The target is a YlbF family regulator from Clostridiaceae.

Target sequence: MSIGRQVVQQIINTREFMELKDAQRNLNNYPKIKQEVEVFQKKQNEIMSKSSSPQEAEQKLRSLTNEFRNLSQYPEVQKMIKAGERFNKMMQNIYKEINEGLASYLKG

Starting minibinder sequence: DDDDDEEKREELRRALRYIGWYEMILERVEARAKKEGDPDRYRPFRELLKFGEVFSILPAVEVLAEILQ

This is the structural model for those sequences.
């Protein structure tokens, strides 16, 4: 089993991943909120894909978050944000290890 | 097929780039909040940035799983 496959297997078995997926599934019980989240996601993805730099993206994302500021007030979205924060921190450590592993492998 | 593999690799590279951009923006906004004397300043913006970052991370995990099959 490759290092990448081992990493993915470990990711899906973490508490952080399970809590994030549970929060995501909980949105299915709130269809209007889920629809707002989907519109936000599409607009956010469009901004990221069309921007040439993080500075350009930040300016546009500030406007988007002002338009969707009510999203952060829903308890269901707050649950996802908190679970996502813990998951994102774990993923940053994994990305760092993958990058360092690739560099080590090239020297091998 | 080669086109499918390259498209998936490009999708992963793009997701990792966006994750990096989100983290740079968050770090900058958090540093600004501290400099302004209120660590909770810009909270709705910071929360929605973190929320948006999830939508780059989850697909990256799925694409990585497909590449490794």
């Amino acid at each position: 089993m490759s290092i990448g496959r081992q990493v993915v297997q470990q990711i899906i078995n973490t508490r952080e991943f399970m809590e994030l997926k549970d929060a995501q599934r909980n949105l299915n019980n709130y269809p209007k909120i889920k629809q707002e989240v989907e519109v936000f996601q599409k607009k956010q993805n469009e901004i990221m894909s069309k921007s040439s730099s993080p500075q350009e993206a930040e300016q546009k994302l500030r406007s988007l978050t002002n338009e969707f500021r009510n999203l952060s007030q829903y308890p269901e979205v707050q649950k996802m944000i908190k679970a996502g924060e813990r998951f994102n921190k774990m993923m940053q450590n994994i990305y760092k290890e993958i990058n360092e592993g690739l560099a080590s492998y090239l020297k091998g | 097929d080669d086109d499918d593999d390259e498209e998936k690799r490009e999708e992963l590279r793009r997701a990792l780039r966006y994750i990096g951009w989100y983290e740079m923006i968050l770090e900058r906004v958090e540093a600004r909040a501290k400099k302004e004397g209120d660590p909770d300043r810009y909270r709705p913006f910071r929360e929605l940035l973190k929320f948006g970052e999830v939508f780059s991370i989850l697909p990256a995990v799925e694409v990585l799983a497909e590449i490794l099959q």

All structures and changes in binding described here are computed predictions, not measurements.

Design 1 makes the replacement Y18D in the starting binder, our initial baseline. Y18, on the binder's first helix, rests against target M48 and hydrogen-bonds to the backbone of target S49. How does binding change?

Result: Predicted binding stays about the same, and the baseline stands. D18 still touches target M48 but loses the hydrogen bond. Binder R17 forms a new one to the backbone of target M48, which may compensate.

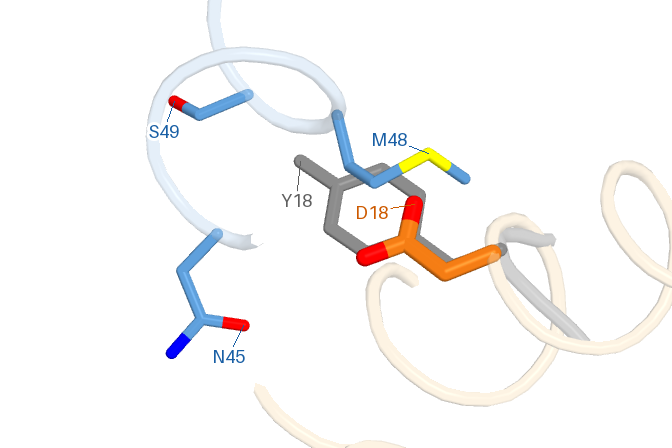
Y18D near target N45, M48 and S49, with the old side chain gray, the new one orange and target residues blue. Only one of the repeated predictions is pictured each time, with dashes for its possible hydrogen bonds; the discussion ignores those that don't recur across predictions.

Design 2 carries I25R/L48F/I57V. I25, on the first helix, contacts target P54 and E58. On the second helix, L48 meets target T65 and S72, and I57 meets target F87 and N88. How would you rate this combination?

Result: Very harmful to predicted binding, so it is dropped. No reliable bound arrangement emerges. Adding a charge, a ring and a shorter side chain at these packing positions could spoil the fit, but their effects cannot be separated.

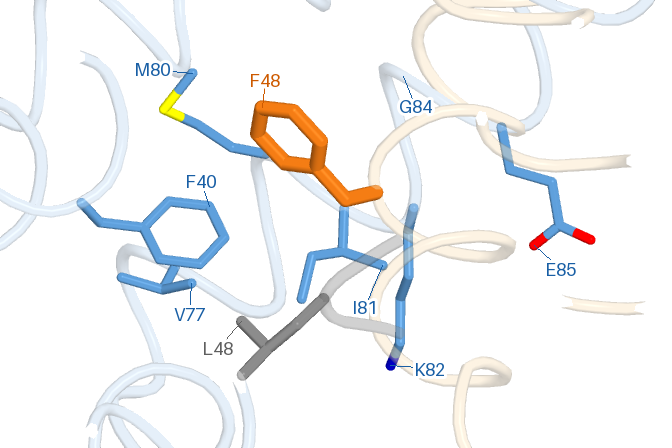
L48F overlaid on the baseline's pose, with target F40, V77, M80, I81 and E85.

Design 3 carries K50Q. K50, on the second helix, lies against target E85 and forms a salt bridge with it. Is the replacement worth making?

Result: Not for binding, where little change is expected; the baseline stays. Q50 touches target E85 without the charge pairing, while binder Y18 and L58 pick up contacts with target S49 and F17, respectively. The salt bridge seems dispensable, as those exposed to water often are.

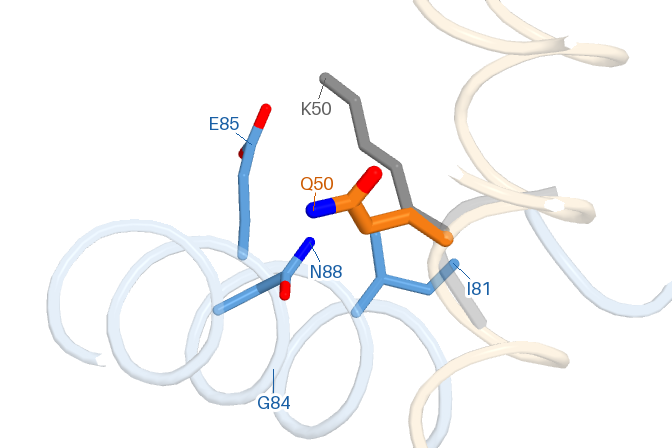
K50Q beside target I81, G84, E85 and N88.

Design 4 carries F45W. F45, on the second helix, sits against target E58, L61, R62 and T65. What is the impact on the bound state?

Result: The bound state is predicted to be stabilised, and this design becomes the baseline. W45 keeps target E58, L61 and R62 but leaves T65, and binder L58 gains target F17. The broader ring may cover the leucine and the hydrocarbon stems of the charged residues better. Several other modelled contacts differ in this baseline, so a shift in seating could also contribute.

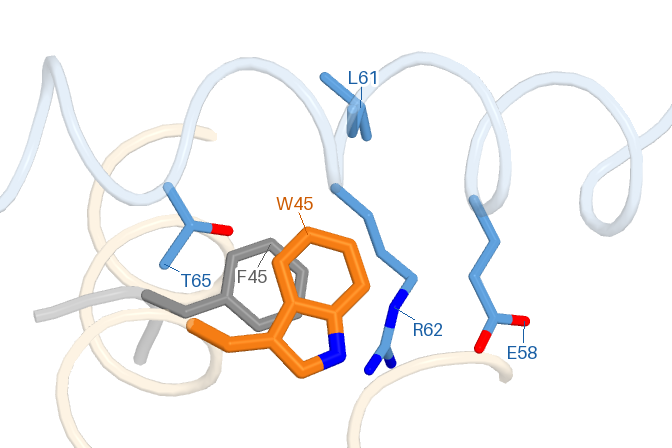
F45W among target E58, L61, R62 and T65.

Design 5 carries W21D/V54A/F55A. W21, on the first helix, spreads over target M48, the S51–S53 loop, P54 and A57. On the second helix, V54 touches target G84, and F55 touches target Q24 and M80. Do these replacements impair binding?

Result: Yes, predicted binding is severely impaired, and none is kept. The complex cannot be modelled with confidence. Removing two aromatic rings, one in exchange for a charge, plausibly strips away important packing, though no single replacement can be blamed.

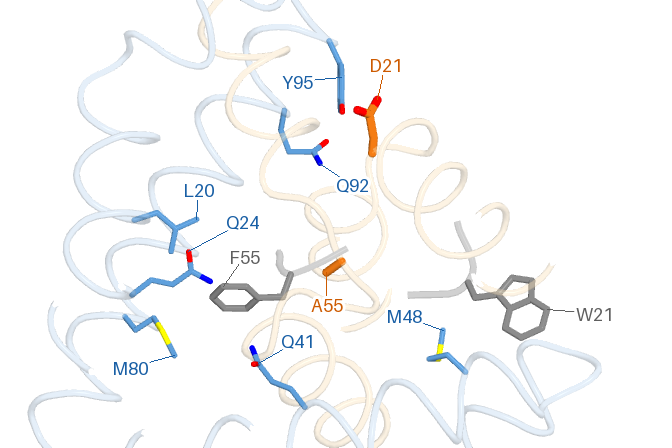
W21D and F55A superimposed on the baseline's pose, with target L20, Q24, Q41, M48 and M80.

Design 6 carries I57F. In the baseline, I57 nestles against target F87 and M91. Can you tell whether this compromises binding?

Result: It does, with a large predicted loss, so I57 stays. F57 contacts target F87 and N88 but no longer M91, and binder L58 loses target K21. Both side chains are hydrophobic, so shape is the likely problem: a rigid ring may not fit where the branched isoleucine does.

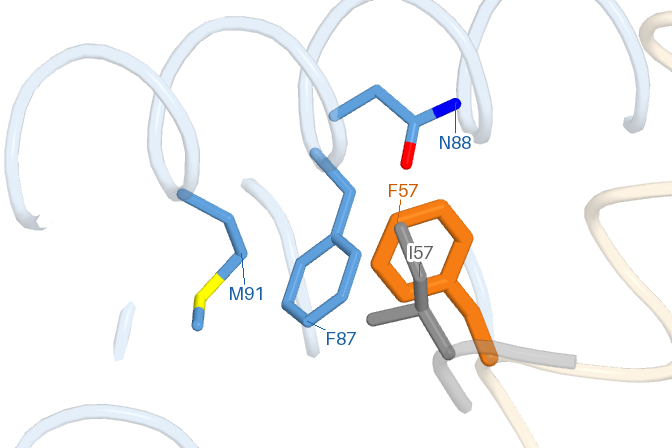
I57F next to target F87, N88 and M91.

Design 7 carries Y18F. The baseline's Y18 lies on target M48 and S49, with a hydrogen bond to the S49 backbone. What happens to binding?

Result: Predicted binding erodes, and the replacement is discarded. F18 preserves the packing but has no hydroxyl for the hydrogen bond. Elsewhere, binder L58 loses target F17, and binder E23 gains a hydrogen bond to target N88. Y18D gives up the same S49 bond without a penalty, but there R17 finds a substitute nearby. A polar link to this stretch of target backbone may therefore be what matters.

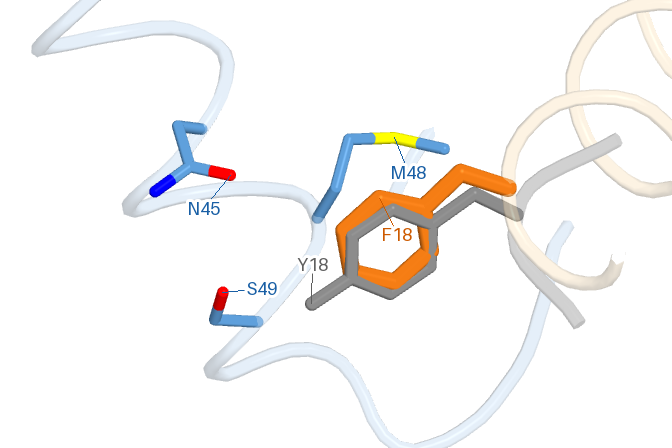
Y18F alongside target N45, M48 and S49.

Design 8 carries I25L/V29I/F51Q. On the first helix, I25 contacts target E58 and V29 only grazes it. F51, on the second, sits among target F40, Q41, F68, M80 and I81. How do these rate as modifications?

Result: Strongly harmful, by prediction, and the baseline is unchanged. The binder has no dependable modelled position. F51Q is the natural suspect, since it offers a polar amide to a mostly hydrophobic patch, but it is not tested alone.

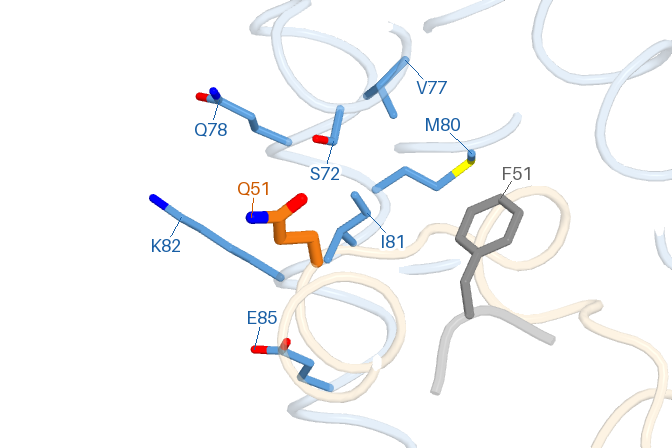
F51Q placed on the baseline's pose, with target S72, V77, Q78, M80 and I81.

Design 9 carries Y18Q/I57T/E62K. Y18 contacts target M48 and S49 and bonds to the S49 backbone, while I57 lies on target F87 and M91. E62, on the second helix, touches target F17 and forms a salt bridge with target K21. Is this set worthwhile?

Result: No; binding is predicted to fall sharply, and the set is dropped. Q18 retains only target M48. T57 keeps its neighbours and adds a hydrogen bond to target N88, while K62 makes no lasting contact. Despite some new packing elsewhere, binder F55 loses target M80 and binder L58 loses target F17 and K21. Repulsion between K62 and target K21 could contribute, as could the lost backbone bond.

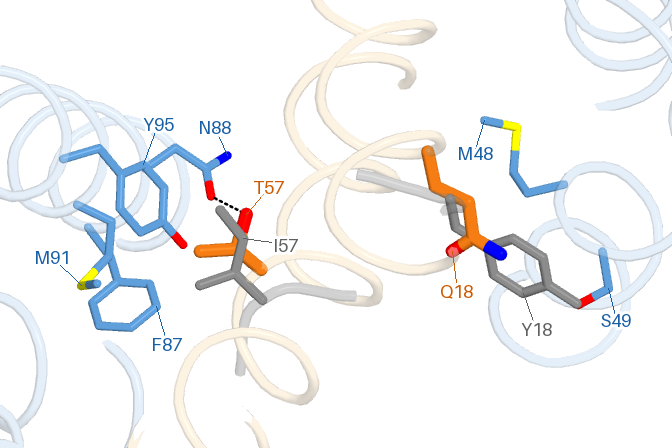
I57T and Y18Q with target M48, S49, F87, N88 and M91.

Design 10 carries L49M/F51I/L58W, all on the second helix. L49 brushes target L61, F51 occupies the patch around target F40, F68, M80 and I81, and L58 meets target F17, L20 and K21. How would you characterise the effect on the bound state?

Result: It is greatly destabilised in the prediction, so the baseline remains. M49 settles against target L61, I51 trades target Q41 and F68 for L71 and V77, and W58 trades target F17 for Q24. New contacts form with target N88, but binder Y22 loses its hydrogen bond to target Q44. Shrinking one hydrophobic side chain while enlarging another may reseat the helix unfavourably.

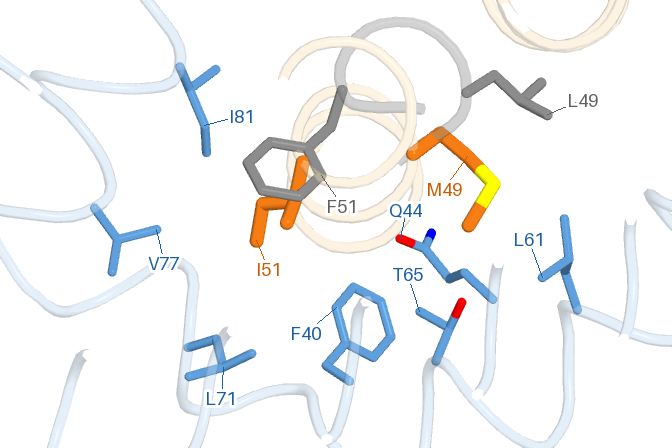
F51I and L49M amid target F40, L61, L71, V77 and I81.

Design 11 carries E47F. E47, on the second helix, touches target F68 and lies near the like-charged target E85. Is binding impaired?

Result: Yes, heavily in the prediction, and E47 is retained. F47 removes the charge clash and reaches target F68, S72, Q78 and I81. These contacts look favourable and do not explain the loss.

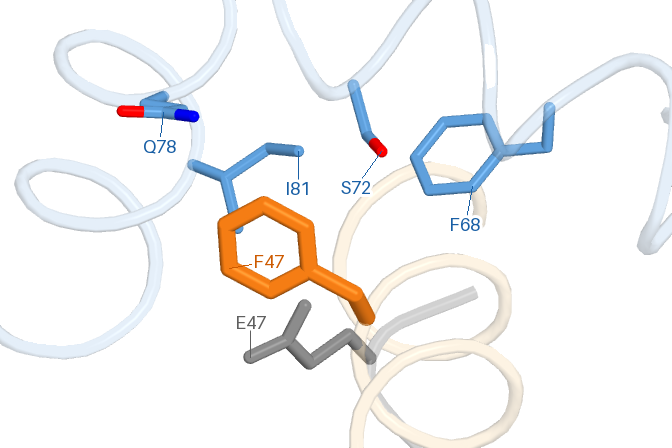
E47F against target F68, S72, Q78 and I81.

Design 12 carries E47D/L49R/L64V, all on the second helix. E47 rests on target F68, L49 lightly touches target L61, and binder L64 contacts target V8. Would you say binding is compromised?

Result: Yes, the predicted loss is large, and all three are set aside. No trustworthy pose is obtained. Shortening two side chains and placing a charge beside a target leucine might each weaken packing, but their shares are unknown.

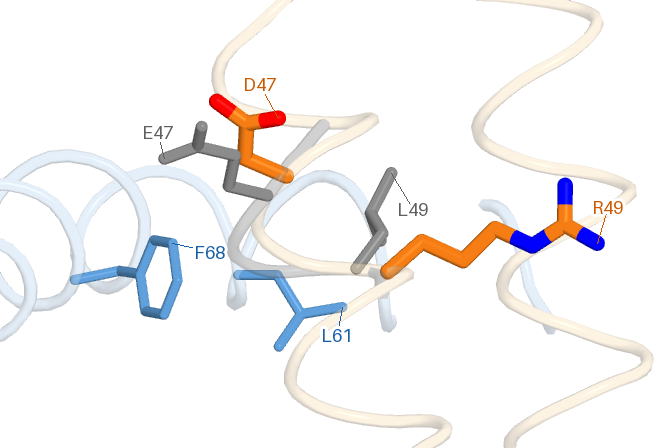
E47D and L49R with target L61 and F68.

Design 13 carries R28S/E62F/L64G. R28, on the first helix, forms a salt bridge with target E58, though it also lies near target R62. Binder E62 pairs with target K21 and touches F17, and binder L64 leans on target V8. How does binding respond?

Result: Predicted binding drops steeply, and the baseline holds. S28 scarcely reaches target E58, F62 keeps only target F17, and G64 has no consistent contact. Binder L58 also loses target K21. New contacts at target N88 and V8 apparently cannot offset the lost salt bridges and leucine packing, and glycine may also loosen the helix.

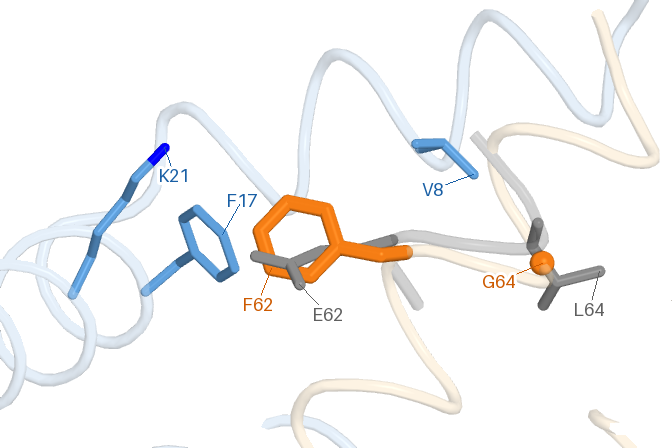
E62F and L64G near target V8, F17 and K21.

Design 14 carries L48M/E53L/V54A, all on the second helix. In the baseline, L48 sits against target F40, L61, L64 and F68, and its backbone hydrogen-bonds to target Q44. E53 only skims target N88 and Q92, and V54 touches target G84. What rating would you give these?

Result: Beneficial, most likely: predicted binding improves, and this design becomes the baseline. Binder M48 keeps the leucine's contacts, L53 rests on target N88, and A54 stays on target G84. The backbones of binder A54 and K50 now hydrogen-bond to target N88, although binder F51 loses target F40. A smaller residue opposite the glycine may let the helices approach, but the credit belongs to the set. V54A is also in design 5, which suggests that the loss there involves the aromatic replacements.

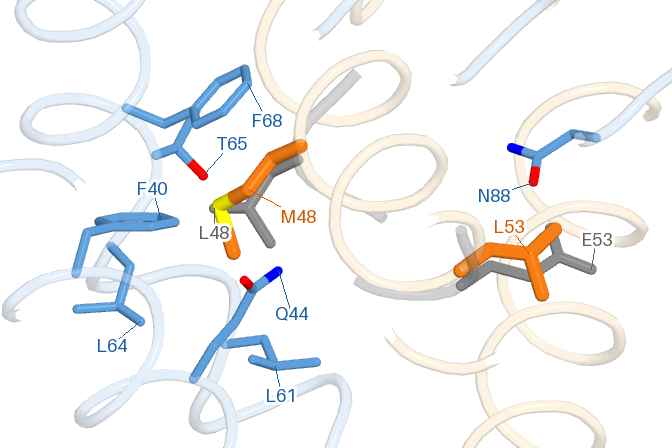
L48M and E53L with target F40, Q44, L61, L64, F68 and N88.

Design 15 carries W45E. W45 covers target E58, L61 and R62. Is the exchange worth it?

Result: No real change in binding is expected, so W45 stays. E45 loses target L61 and sits near the like-charged target E58, but forms a salt bridge with target R62. Binder R32 pairs with target E58 and binder I25 gains target P54 and A57, while binder Y22 loses its bond to target Q44. The new interactions seem to make up for the ring, so this site need not be aromatic.

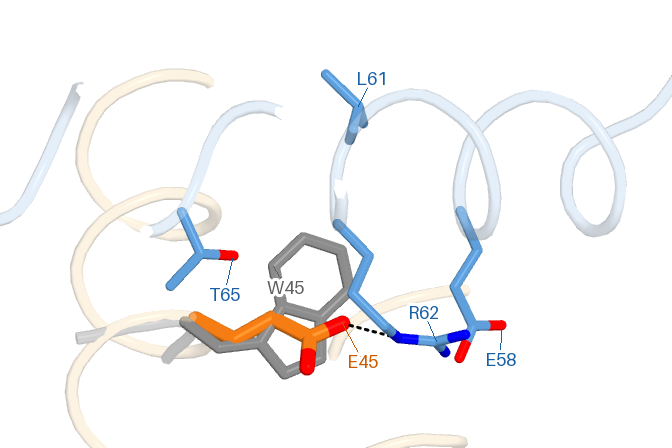
W45E facing target E58, L61, R62 and T65.

Design 16 tries K50Q on the current baseline, where K50 touches target E85 and its backbone hydrogen-bonds to target N88. What does this do to the bound state?

Result: Its predicted stability is essentially unaltered, and K50 is kept. Q50 preserves both interactions and adds another hydrogen bond to target N88, with no evident benefit. As in design 3, the positive charge appears unnecessary.

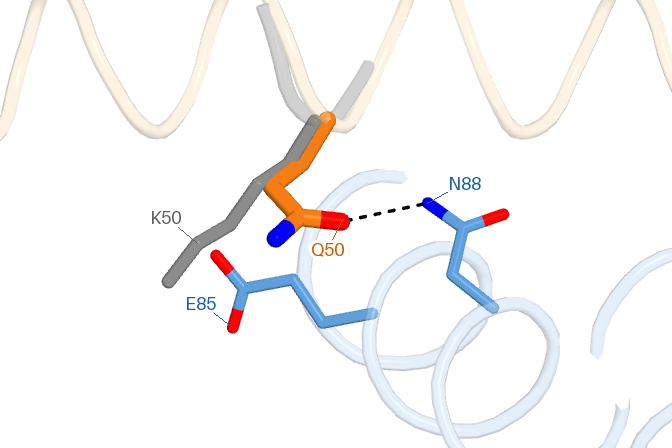
K50Q close to target E85 and N88.

The best binder overall is design 14, which differs from the start by F45W/L48M/E53L/V54A. It is predicted to bind far better than the starting design, with a confidently modelled interface.

Final sequence: DDDDDEEKREELRRALRYIGWYEMILERVEARAKKEGDPDRYRPWREMLKFGLAFSILPAVEVLAEILQ

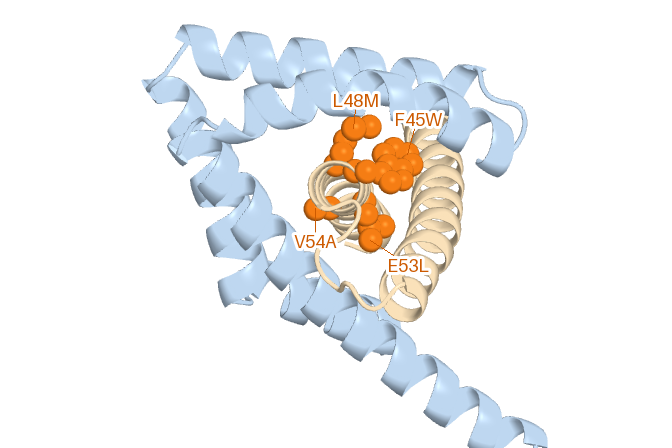
The final complex, with the target pale blue, the binder pale orange and the side chains that differ from the start as orange spheres.

For this target, the predictions favour closely fitted hydrophobic side chains along the binder's second helix, supported by the first. Single replacements argue for isoleucine over phenylalanine at 57, against target F87 and M91, and for glutamate over phenylalanine at 47. They also favour tyrosine over phenylalanine at 18, where it bonds to the target S49 backbone. Position 45 does better with tryptophan than phenylalanine, and in the final background glutamate, pairing with target R62, does about as well. Position 50 accepts lysine or glutamine.

Evidence from combined replacements is less specific. It favours binder M48, L53 and A54 together, with the helix backbone bonded to target N88. It suggests keeping aromatic residues at binder 21, 51 and 55, leucines at 58 and 64, and the salt bridges from binder R28 to target E58 and binder E62 to target K21. The predictions discourage putting polar or charged groups into hydrophobic patches, or adding bulk simply to make more contacts.